# Tuning a minibinder against Centromere protein S

The target is Centromere protein S from Anthozoa, or possibly one domain of it: MASDEEQDSEYETLAYQQRIKAALHYTVGRICEQIEIENGMQYSRQFIAALTETTYRQCESFAVDLELFAKHAKRTTINRDDVQLLARKSPALAKHIKSLSDEIAATNEAEKANKKTKRAKTKTKEQEENESNNETA

The starting binder has 65 residues: FDIDLDGLSREELVEFIINNDPGDVFVRILLRSSPDIAREDRGSGEMSREELVRRLEEIVRREFV

Co-folded model of the target and the binder:
């Protein structure tokens, strides 16, 4: 009875791992769809699968290292210093991660601003009409 | 940015990385760095997953080295 429940727990853990991989595949596919729309590009199923596999391997490596850094420091939390330490192995990698993180943050801010700009595009359309009226006045 | 490890499994940490900025940043970097691979795959339509992974891992080494 306890052995069956332990095997069910292990199956649930393995099922969870499979769900993580499936969720990553879905997320990667959605990012690819966004970029396809933005850039007019088309990504194959094999490309998306390869991108997913490569990403999972890297994220797993990140998680392992971050856990080890926190455990080595006798902390129960992972912080930005741990992320910087992860990238210490390659100064160029650290630079790229920081630079790209800043670009993604700026892009996410721009994407939020673009959604606000889409609503503000409606306001800007009204502002252009007001500006035209001001010029006629 | 502090992630509490108490009550967080390895798999949950991986999921957190995937669903948050580190995972999103990584995917977008690869996509920005691989337009030639995507065009070649689209043009040929026959690149294997193994070949695509090899090419992507080369980009990872370039971008993160």
């Amino acid at each position: 009875m306890a052995s069956d429940e332990e095997q069910d727990s292990e199956y649930e853990t393995l099922a969870y791992q499979q769900r993580i991989k499936a969720a990553l595949h879905y997320t990667v596919g959605r990012i690819c769809e966004q970029i396809e729309i933005e850039n007019g590009m088309q990504y194959s199923r094999q490309f998306i699968a390869a991108l997913t596999e490569t990403t999972y391997r890297q994220c797993e490596s990140f998680a392992v290292d971050l856990e080890l850094f926190a455990k080595h420091a006798k902390r129960t939390t992972i912080n930005r210093d741990d992320v910087q330490l992860l990238a210490r192995k390659s100064p160029a990698l650290a630079k790229h991660i920081k630079s790209l993180s800043d670009e993604i943050a700026a892009t996410n801010e721009a994407e939020k601003a673009n959604k606000k700009t889409k609503r503000a595009k409606t306001k800007t359309k009204e502002q252009e009409e007001n500006e035209s009226n001001n010029e006629t006045a | 940015f502090d992630i509490d490890l108490d009550g967080l499994s390895r798999e949950e940490l991986v999921e957190f990385i995937i669903n948050n900025d580190p995972g999103d940043v990584f995917v977008r970097i690869l996509l920005r760095s691989s337009p030639d691979i995507a065009r070649e795959d689209r043009g040929s339509g026959e690149m294997s997953r193994e070949e695509l992974v090899r090419r992507l891992e080369e980009i990872v080494r370039r971008e993160f080295v």

The site is mostly helical. The binder's opening loop pairs with the target's backbone at Thr76 and Ile78. Its first helix crosses nonpolar target residues, including Leu24, Ile31, Phe47 and Phe62, while its second lies against the target's Ala50 and Arg57. All structures and binding outcomes here are computed, not measured.

## 1. p.Glu11Asp, p.Pro35Gln and p.Val53Ile

What do three scattered substitutions do? Binder Glu11 touches target Tyr16 and hydrogen-bonds to Gln17, Pro35 rests on target Met41, and Val53 meets target Ala50 and Glu53.

Predicted affinity increases, making this mutant the incumbent, the design to beat. Asp11 and Ile53 keep the same partners, while Gln35 only grazes the target. The contacts don't reveal which substitution helps.

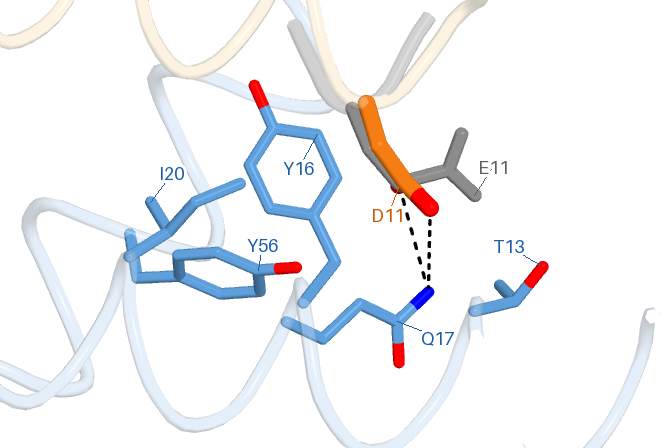
p.Glu11Asp, old side chain gray and new orange, with target Tyr16 and Gln17 in blue. The close-ups each come from a single predicted structure, whose polar contacts are dashed; the text counts only contacts that most of the models share.

## 2. p.Arg10Lys, p.Leu13Lys and p.Ile18Arg

How does extra positive charge fare? Binder Arg10 forms a salt bridge with target Glu67, Leu13 touches target Ala63, Glu67 and Ile78, and Ile18 meets target Leu24 and Cys59.

Predicted affinity holds steady, so the incumbent stays. Lys10 loses the bridge but Lys13 takes it over, and Arg18 hydrogen-bonds to target Thr27. These polar contacts may offset lost packing.

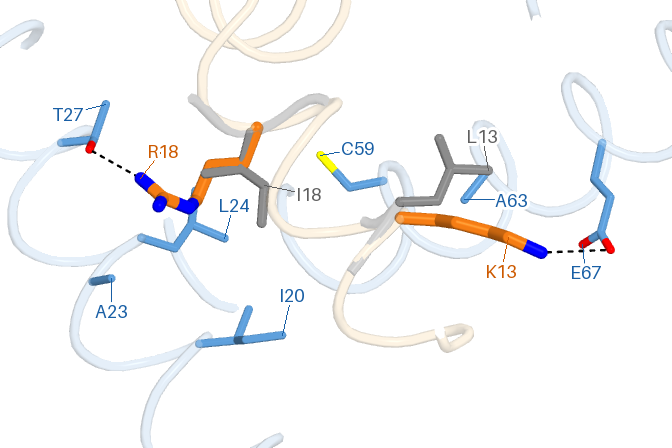
p.Ile18Arg and p.Leu13Lys, with target Leu24, Thr27 and Glu67.

## 3. p.Ile17Leu, p.Leu31Met and p.Glu57Pro

What if both helices change? Binder Ile17 sits against target Phe62 and its neighbours, Leu31 nestles among target Cys32, Ile35, Tyr43, Phe47 and Leu51, and Glu57 pairs with target Arg57.

Predicted affinity decreases sharply, and the mutant is dropped. It cannot be placed reliably on the target. Proline may disrupt the second helix and cannot form the salt bridge, though the other substitutions could contribute.

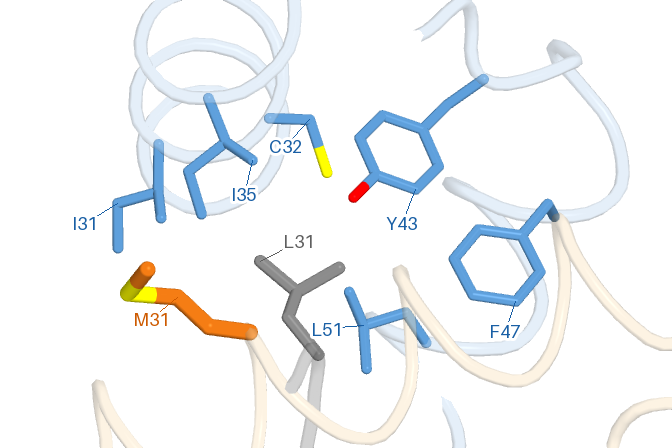
p.Leu31Met laid onto the earlier design's pose, with target Tyr43, Phe47 and Leu51.

## 4. p.Pro22Ala

Does a lightly engaged position matter? Binder Pro22, in the first helix, only brushes target Val83 and Leu93.

Alanine is expected to enhance affinity and is kept. It too makes only glancing contacts, while binder Arg49 gains a backbone hydrogen bond to target Gln46. Alanine restores the backbone NH that proline lacks, plausibly steadying the helix.

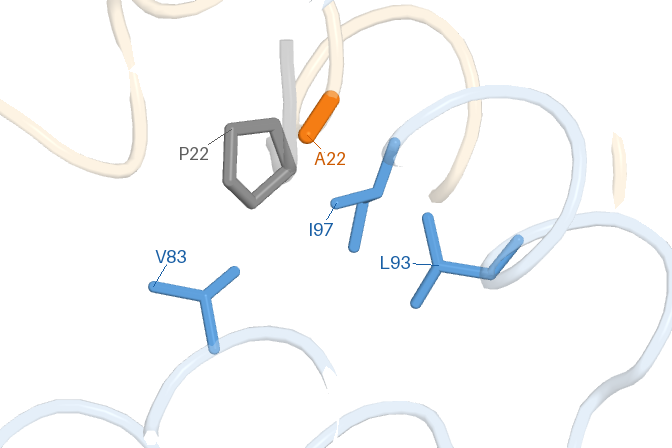
p.Pro22Ala, with target Val83, Leu93 and Ile97.

## 5. p.Asp11Glu

What does restoring the original glutamate do? Binder Asp11 touches target Tyr16 and hydrogen-bonds to Gln17.

Predicted affinity is essentially unchanged, and Asp11 stays. Glu11 keeps those contacts and reaches target Thr13. Either acid seems adequate, suggesting that the first mutant's gain comes from its other substitutions.

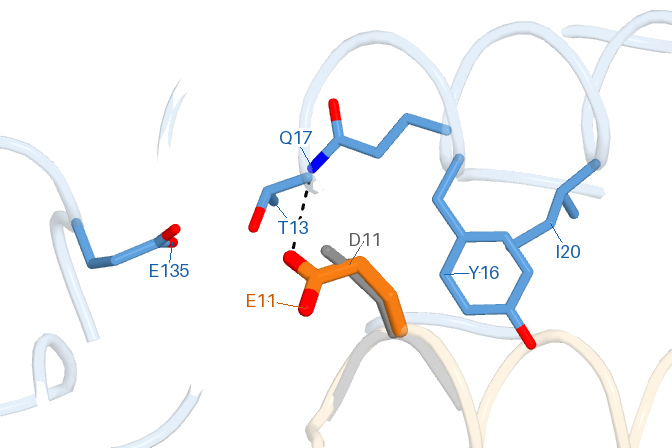
p.Asp11Glu, the old binder laid onto the new pose, with target Thr13, Tyr16 and Gln17.

## 6. p.Val25Glu

How does an acid compare with a small nonpolar side chain? Binder Val25 lies against target Leu93 and His96.

Predicted affinity increases, and Glu25 joins the incumbent. It keeps both partners, while binder Asp21 gains a hydrogen bond to target His96. That bond may help, as may glutamate's greater preference for helices.

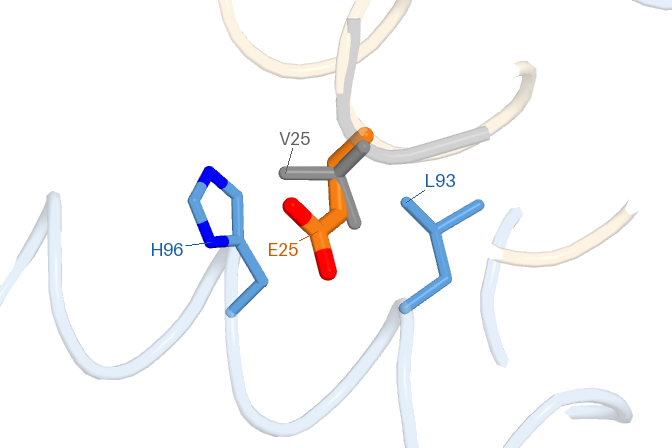
p.Val25Glu, with target Leu93 and His96.

## 7. p.Asp24Glu, p.Phe26Val and p.Arg49Val

What comes of lengthening one side chain and shortening two? Binder Asp24 touches target Ile31, Phe26 meets target Thr55, Gln58 and Phe62, and Arg49 contacts target Gln46 and Ala49.

Together they are expected to enhance affinity, and all carry forward. Glu24 and Val26 retain their partners, while Val49 rests on target Gln46, Ala49 and Ala50. The binder's first two residues also gain contacts, so the benefit may be distributed.

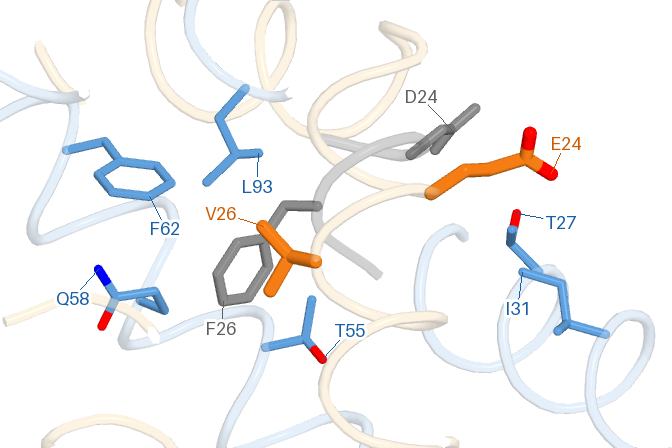
p.Phe26Val and p.Asp24Glu, with target Ile31, Thr55 and Phe62.

## 8. p.Ile3Val, p.Asn20Arg and p.Glu25Val

What if loop and helix change together? Binder Ile3 contacts target Ile78 and Ser101, Asn20 hydrogen-bonds to target Ser99 and Glu103, and Glu25 touches target Leu93 and His96.

A large decrease in predicted affinity rules this mutant out. Val3 keeps its backbone bond but loses packing, Arg20 loses both hydrogen bonds, and Val25 reverses an earlier favorable substitution. Each could contribute.

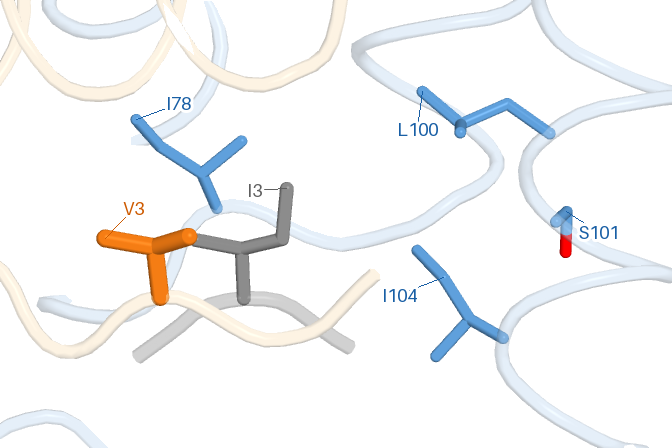
p.Ile3Val, with target Ile78 and Ser101.

## 9. p.Val60Gln

How does a polar side chain fare where binder Val60 touches target Gln58?

Predicted affinity barely moves, and valine stays. Gln60 hydrogen-bonds to target Gln58 and reaches Thr54, but the new bond may merely replace one with water.

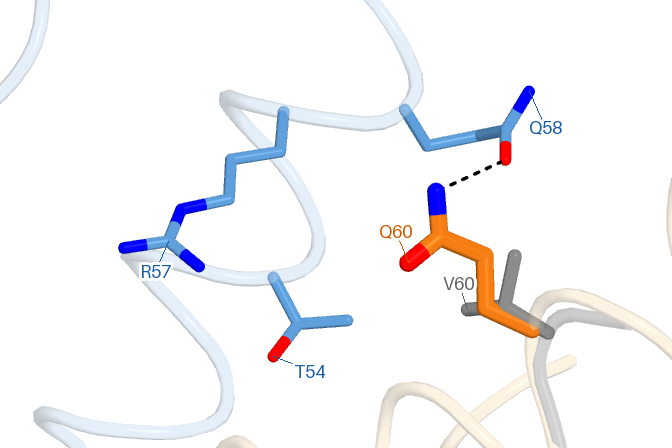
p.Val60Gln, with target Thr54 and Gln58.

## 10. p.Arg10Ala, p.Ile18Met and p.Val27Ile

What does reshaping the first helix's face do? Binder Arg10 bridges to target Glu67, Ile18 meets target Leu24, Tyr56 and Cys59, and Val27 touches target Val28, Ile31 and Thr55.

This mutant is expected to reduce affinity greatly and is discarded. Met18 and Ile27 keep most partners, but Ala10 loses the salt bridge, and binder Asp11 sits near the like-charged target Glu60. Unlike in mutant 2, nothing replaces the bridge, which may explain the difference.

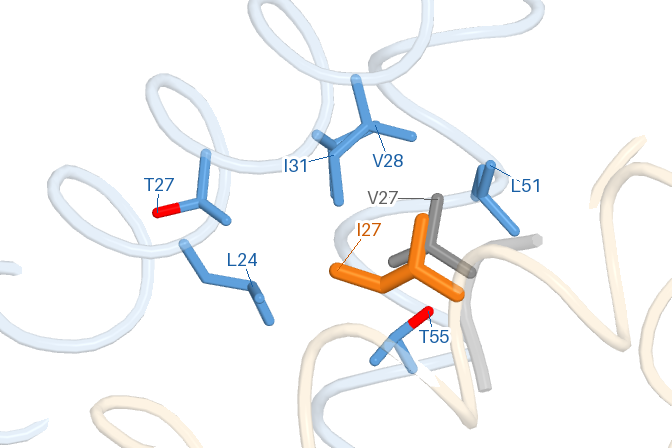
p.Val27Ile, with target Val28, Ile31 and Thr55.

## 11. p.Asp21Leu and p.Arg42Ile

What happens when two charged residues turn nonpolar? Binder Asp21 touches target His96, and Arg42 touches target Gln42.

Predicted affinity increases, and both are kept. Leu21 reaches target Val83 and Ile97 and makes a backbone hydrogen bond to His96, while Ile42 adds target Ser44. Burying leucine against nonpolar surface is a plausible reason, although neither substitution is tested alone.

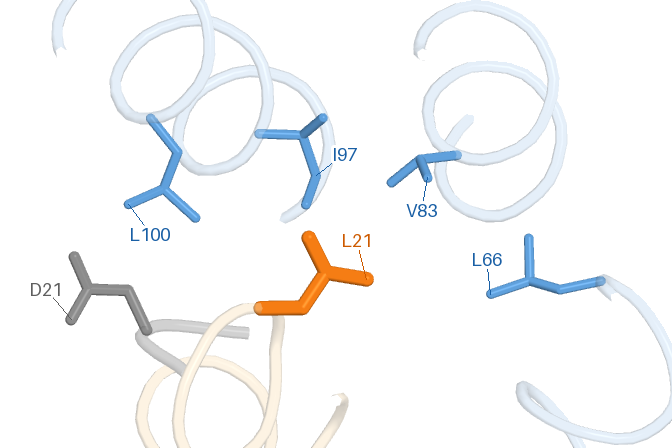
p.Asp21Leu, the old binder laid onto the new pose, with target Val83 and Ile97.

## 12. p.Glu12Asp

Does length matter where binder Glu12 leans on target Tyr16?

Predicted affinity stays level, leaving Glu12 in place. Asp12 hydrogen-bonds to the tyrosine instead of leaning on it, apparently an even trade.

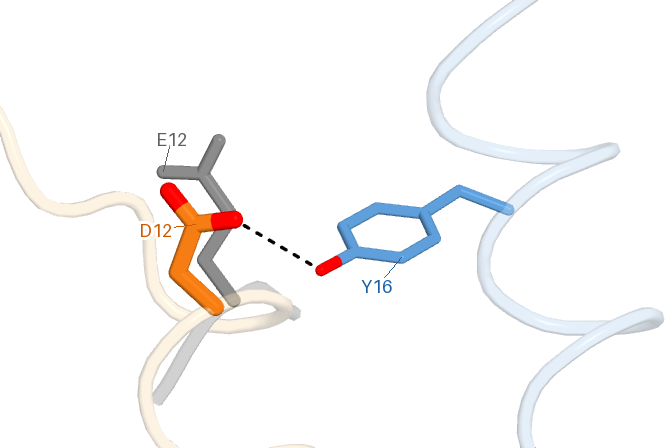
p.Glu12Asp, with target Tyr16.

## 13. p.Phe64Leu

What does removing an aromatic ring do? Binder Phe64 contacts target Gln58, Phe62, Ser90 and Leu93.

Little change in affinity is expected, so Phe64 remains. Leu64 only skims this patch, and the contacts don't explain why that costs so little.

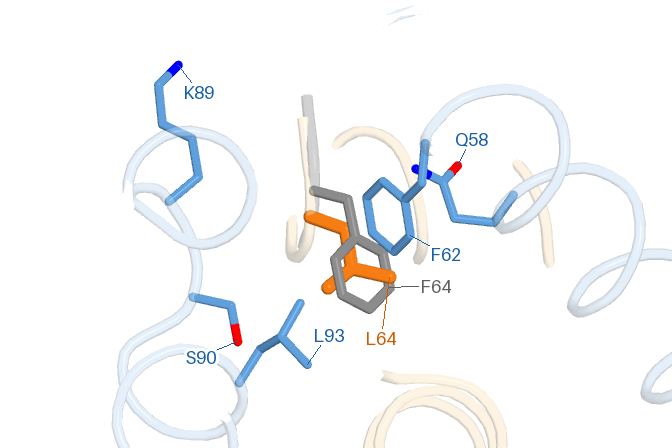
p.Phe64Leu, with target Phe62, Ser90 and Leu93.

## 14. p.Asp4Thr

Does the loop's charge matter? Binder Asp4 sits at the fringe of target Thr76 and Thr77.

Predicted affinity is about the same, and the incumbent stands. Thr4 is equally peripheral, suggesting that this side chain contributes little.

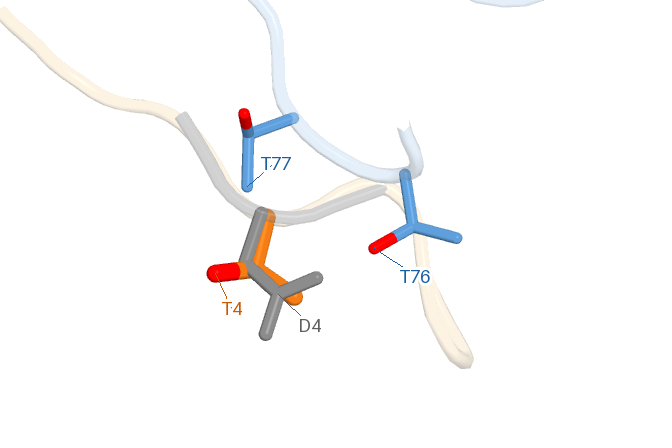
p.Asp4Thr, with target Thr76 and Thr77.

## 15. p.Ile3Leu, p.Leu31His and p.Val60Glu

How do three nonpolar positions respond to replacement? Binder Ile3 pairs with the backbone of target Ile78, Leu31 occupies the cluster around target Phe47, and Val60 touches target Gln58.

Predicted affinity decreases, and none is kept. His31 hydrogen-bonds to target Tyr43 but loses Cys32, Phe47 and Leu51, while Glu60 adds target Thr54. Binder Leu5 takes over the bond to target Ile78, releasing Thr76. Both lost packing and a shifted loop could be responsible.

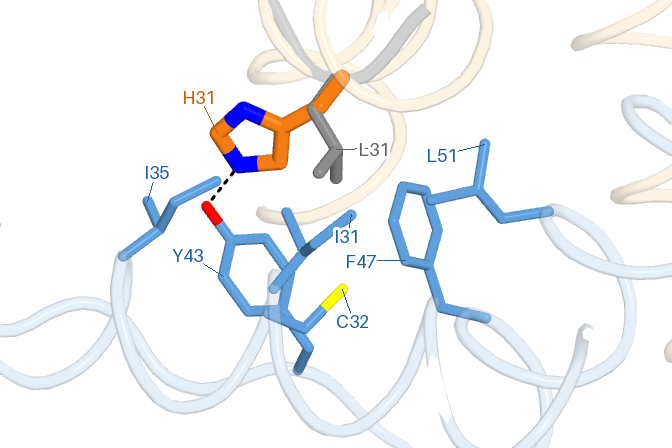
p.Leu31His, with target Tyr43, Phe47 and Leu51.

## 16. p.Ala22Arg and p.Ile37Leu

What do a long, charged side chain and a change in branching bring? Binder Ala22 now rests on target Phe62, and Ile37 grazes target Phe47.

The pair is expected to reduce affinity sharply and is set aside. Leu37 engages target Phe47, but binder Leu31 loses it. Arg22 leaves target Phe62 and only brushes His96, so arginine may be too bulky and polar here.

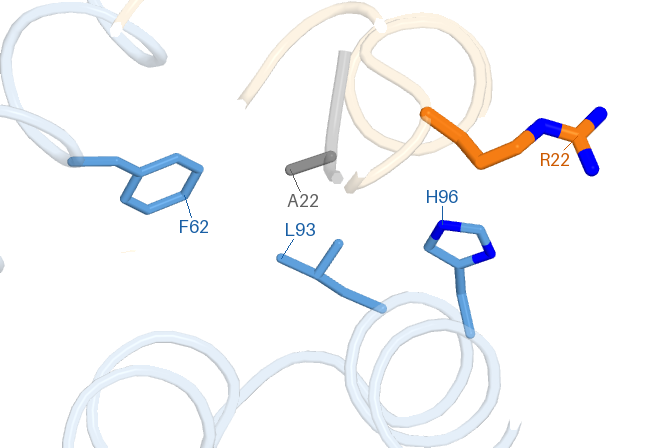
p.Ala22Arg, with target Phe62, Leu93 and His96.

## 17. p.Leu21Ile, p.Leu31His and p.Ile37Leu

How do two earlier substitutions behave in new company? Binder Leu21 touches target Val83 and Ile97, Leu31 sits in the cluster around target Phe47, and Ile37 lies at its edge.

Predicted affinity decreases, so the incumbent remains. Ile21 keeps the backbone bond to target His96 but loses both nonpolar partners, and His31 again trades packing for a bond to target Tyr43. Leu37's contact with target Phe47 apparently cannot compensate.

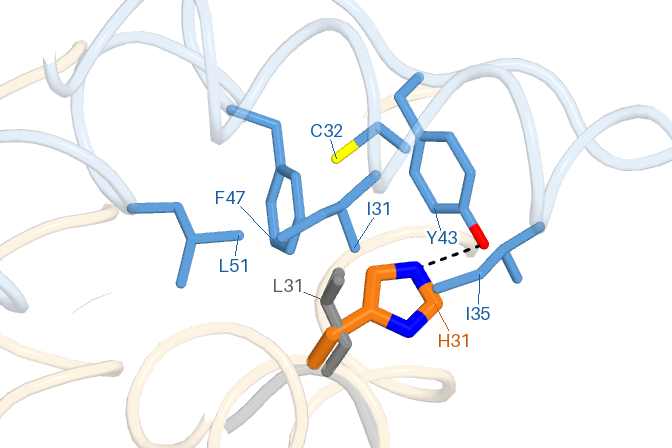
p.Leu31His, with target Cys32, Ile35 and Tyr43.

## What this target wants

The best design is mutant 11, with predicted affinity far above the start: FDIDLDGLSRDELVEFIINNLAGEEVVRILLRSSQDIAREDIGSGEMSVEELIRRLEEIVRREFV

It carries p.Glu11Asp, p.Asp21Leu, p.Pro22Ala, p.Asp24Glu, p.Val25Glu, p.Phe26Val, p.Pro35Gln, p.Arg42Ile, p.Arg49Val and p.Val53Ile.

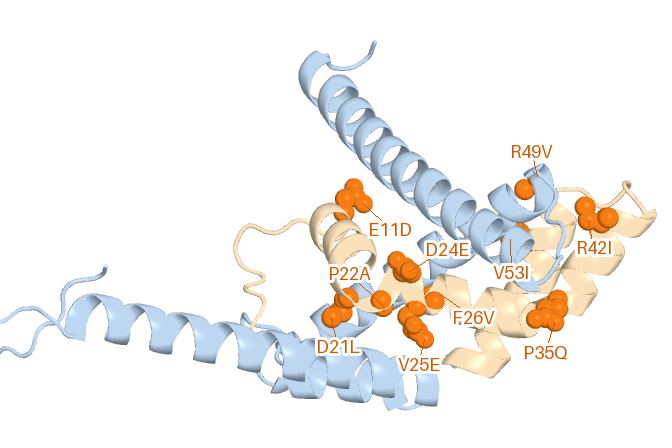
The final complex, target pale blue and binder pale orange, with side chains that differ from the start as orange spheres.

The predictions favor a binder with a nonpolar face: Ile17 and a small Ala22 against target Phe62, Leu21 against target Val83 and Ile97, and Leu31 in the cluster around target Phe47. Around that face, they favor Glu25 over valine, a positive charge within reach of target Glu67, and a loop whose Ile3 and Leu5 pair with the target's backbone. Binder positions 4, 11, 12, 60 and 64 tolerate the alternatives tried.

The predictions argue against proline at binder position 22. Less certainly, because these substitutions come in groups, they also disfavor arginine there, proline at 57, and replacing Ile3, Asn20 or Leu31. In these models, a new hydrogen bond alone is no guarantee of higher affinity, especially when it costs nonpolar packing.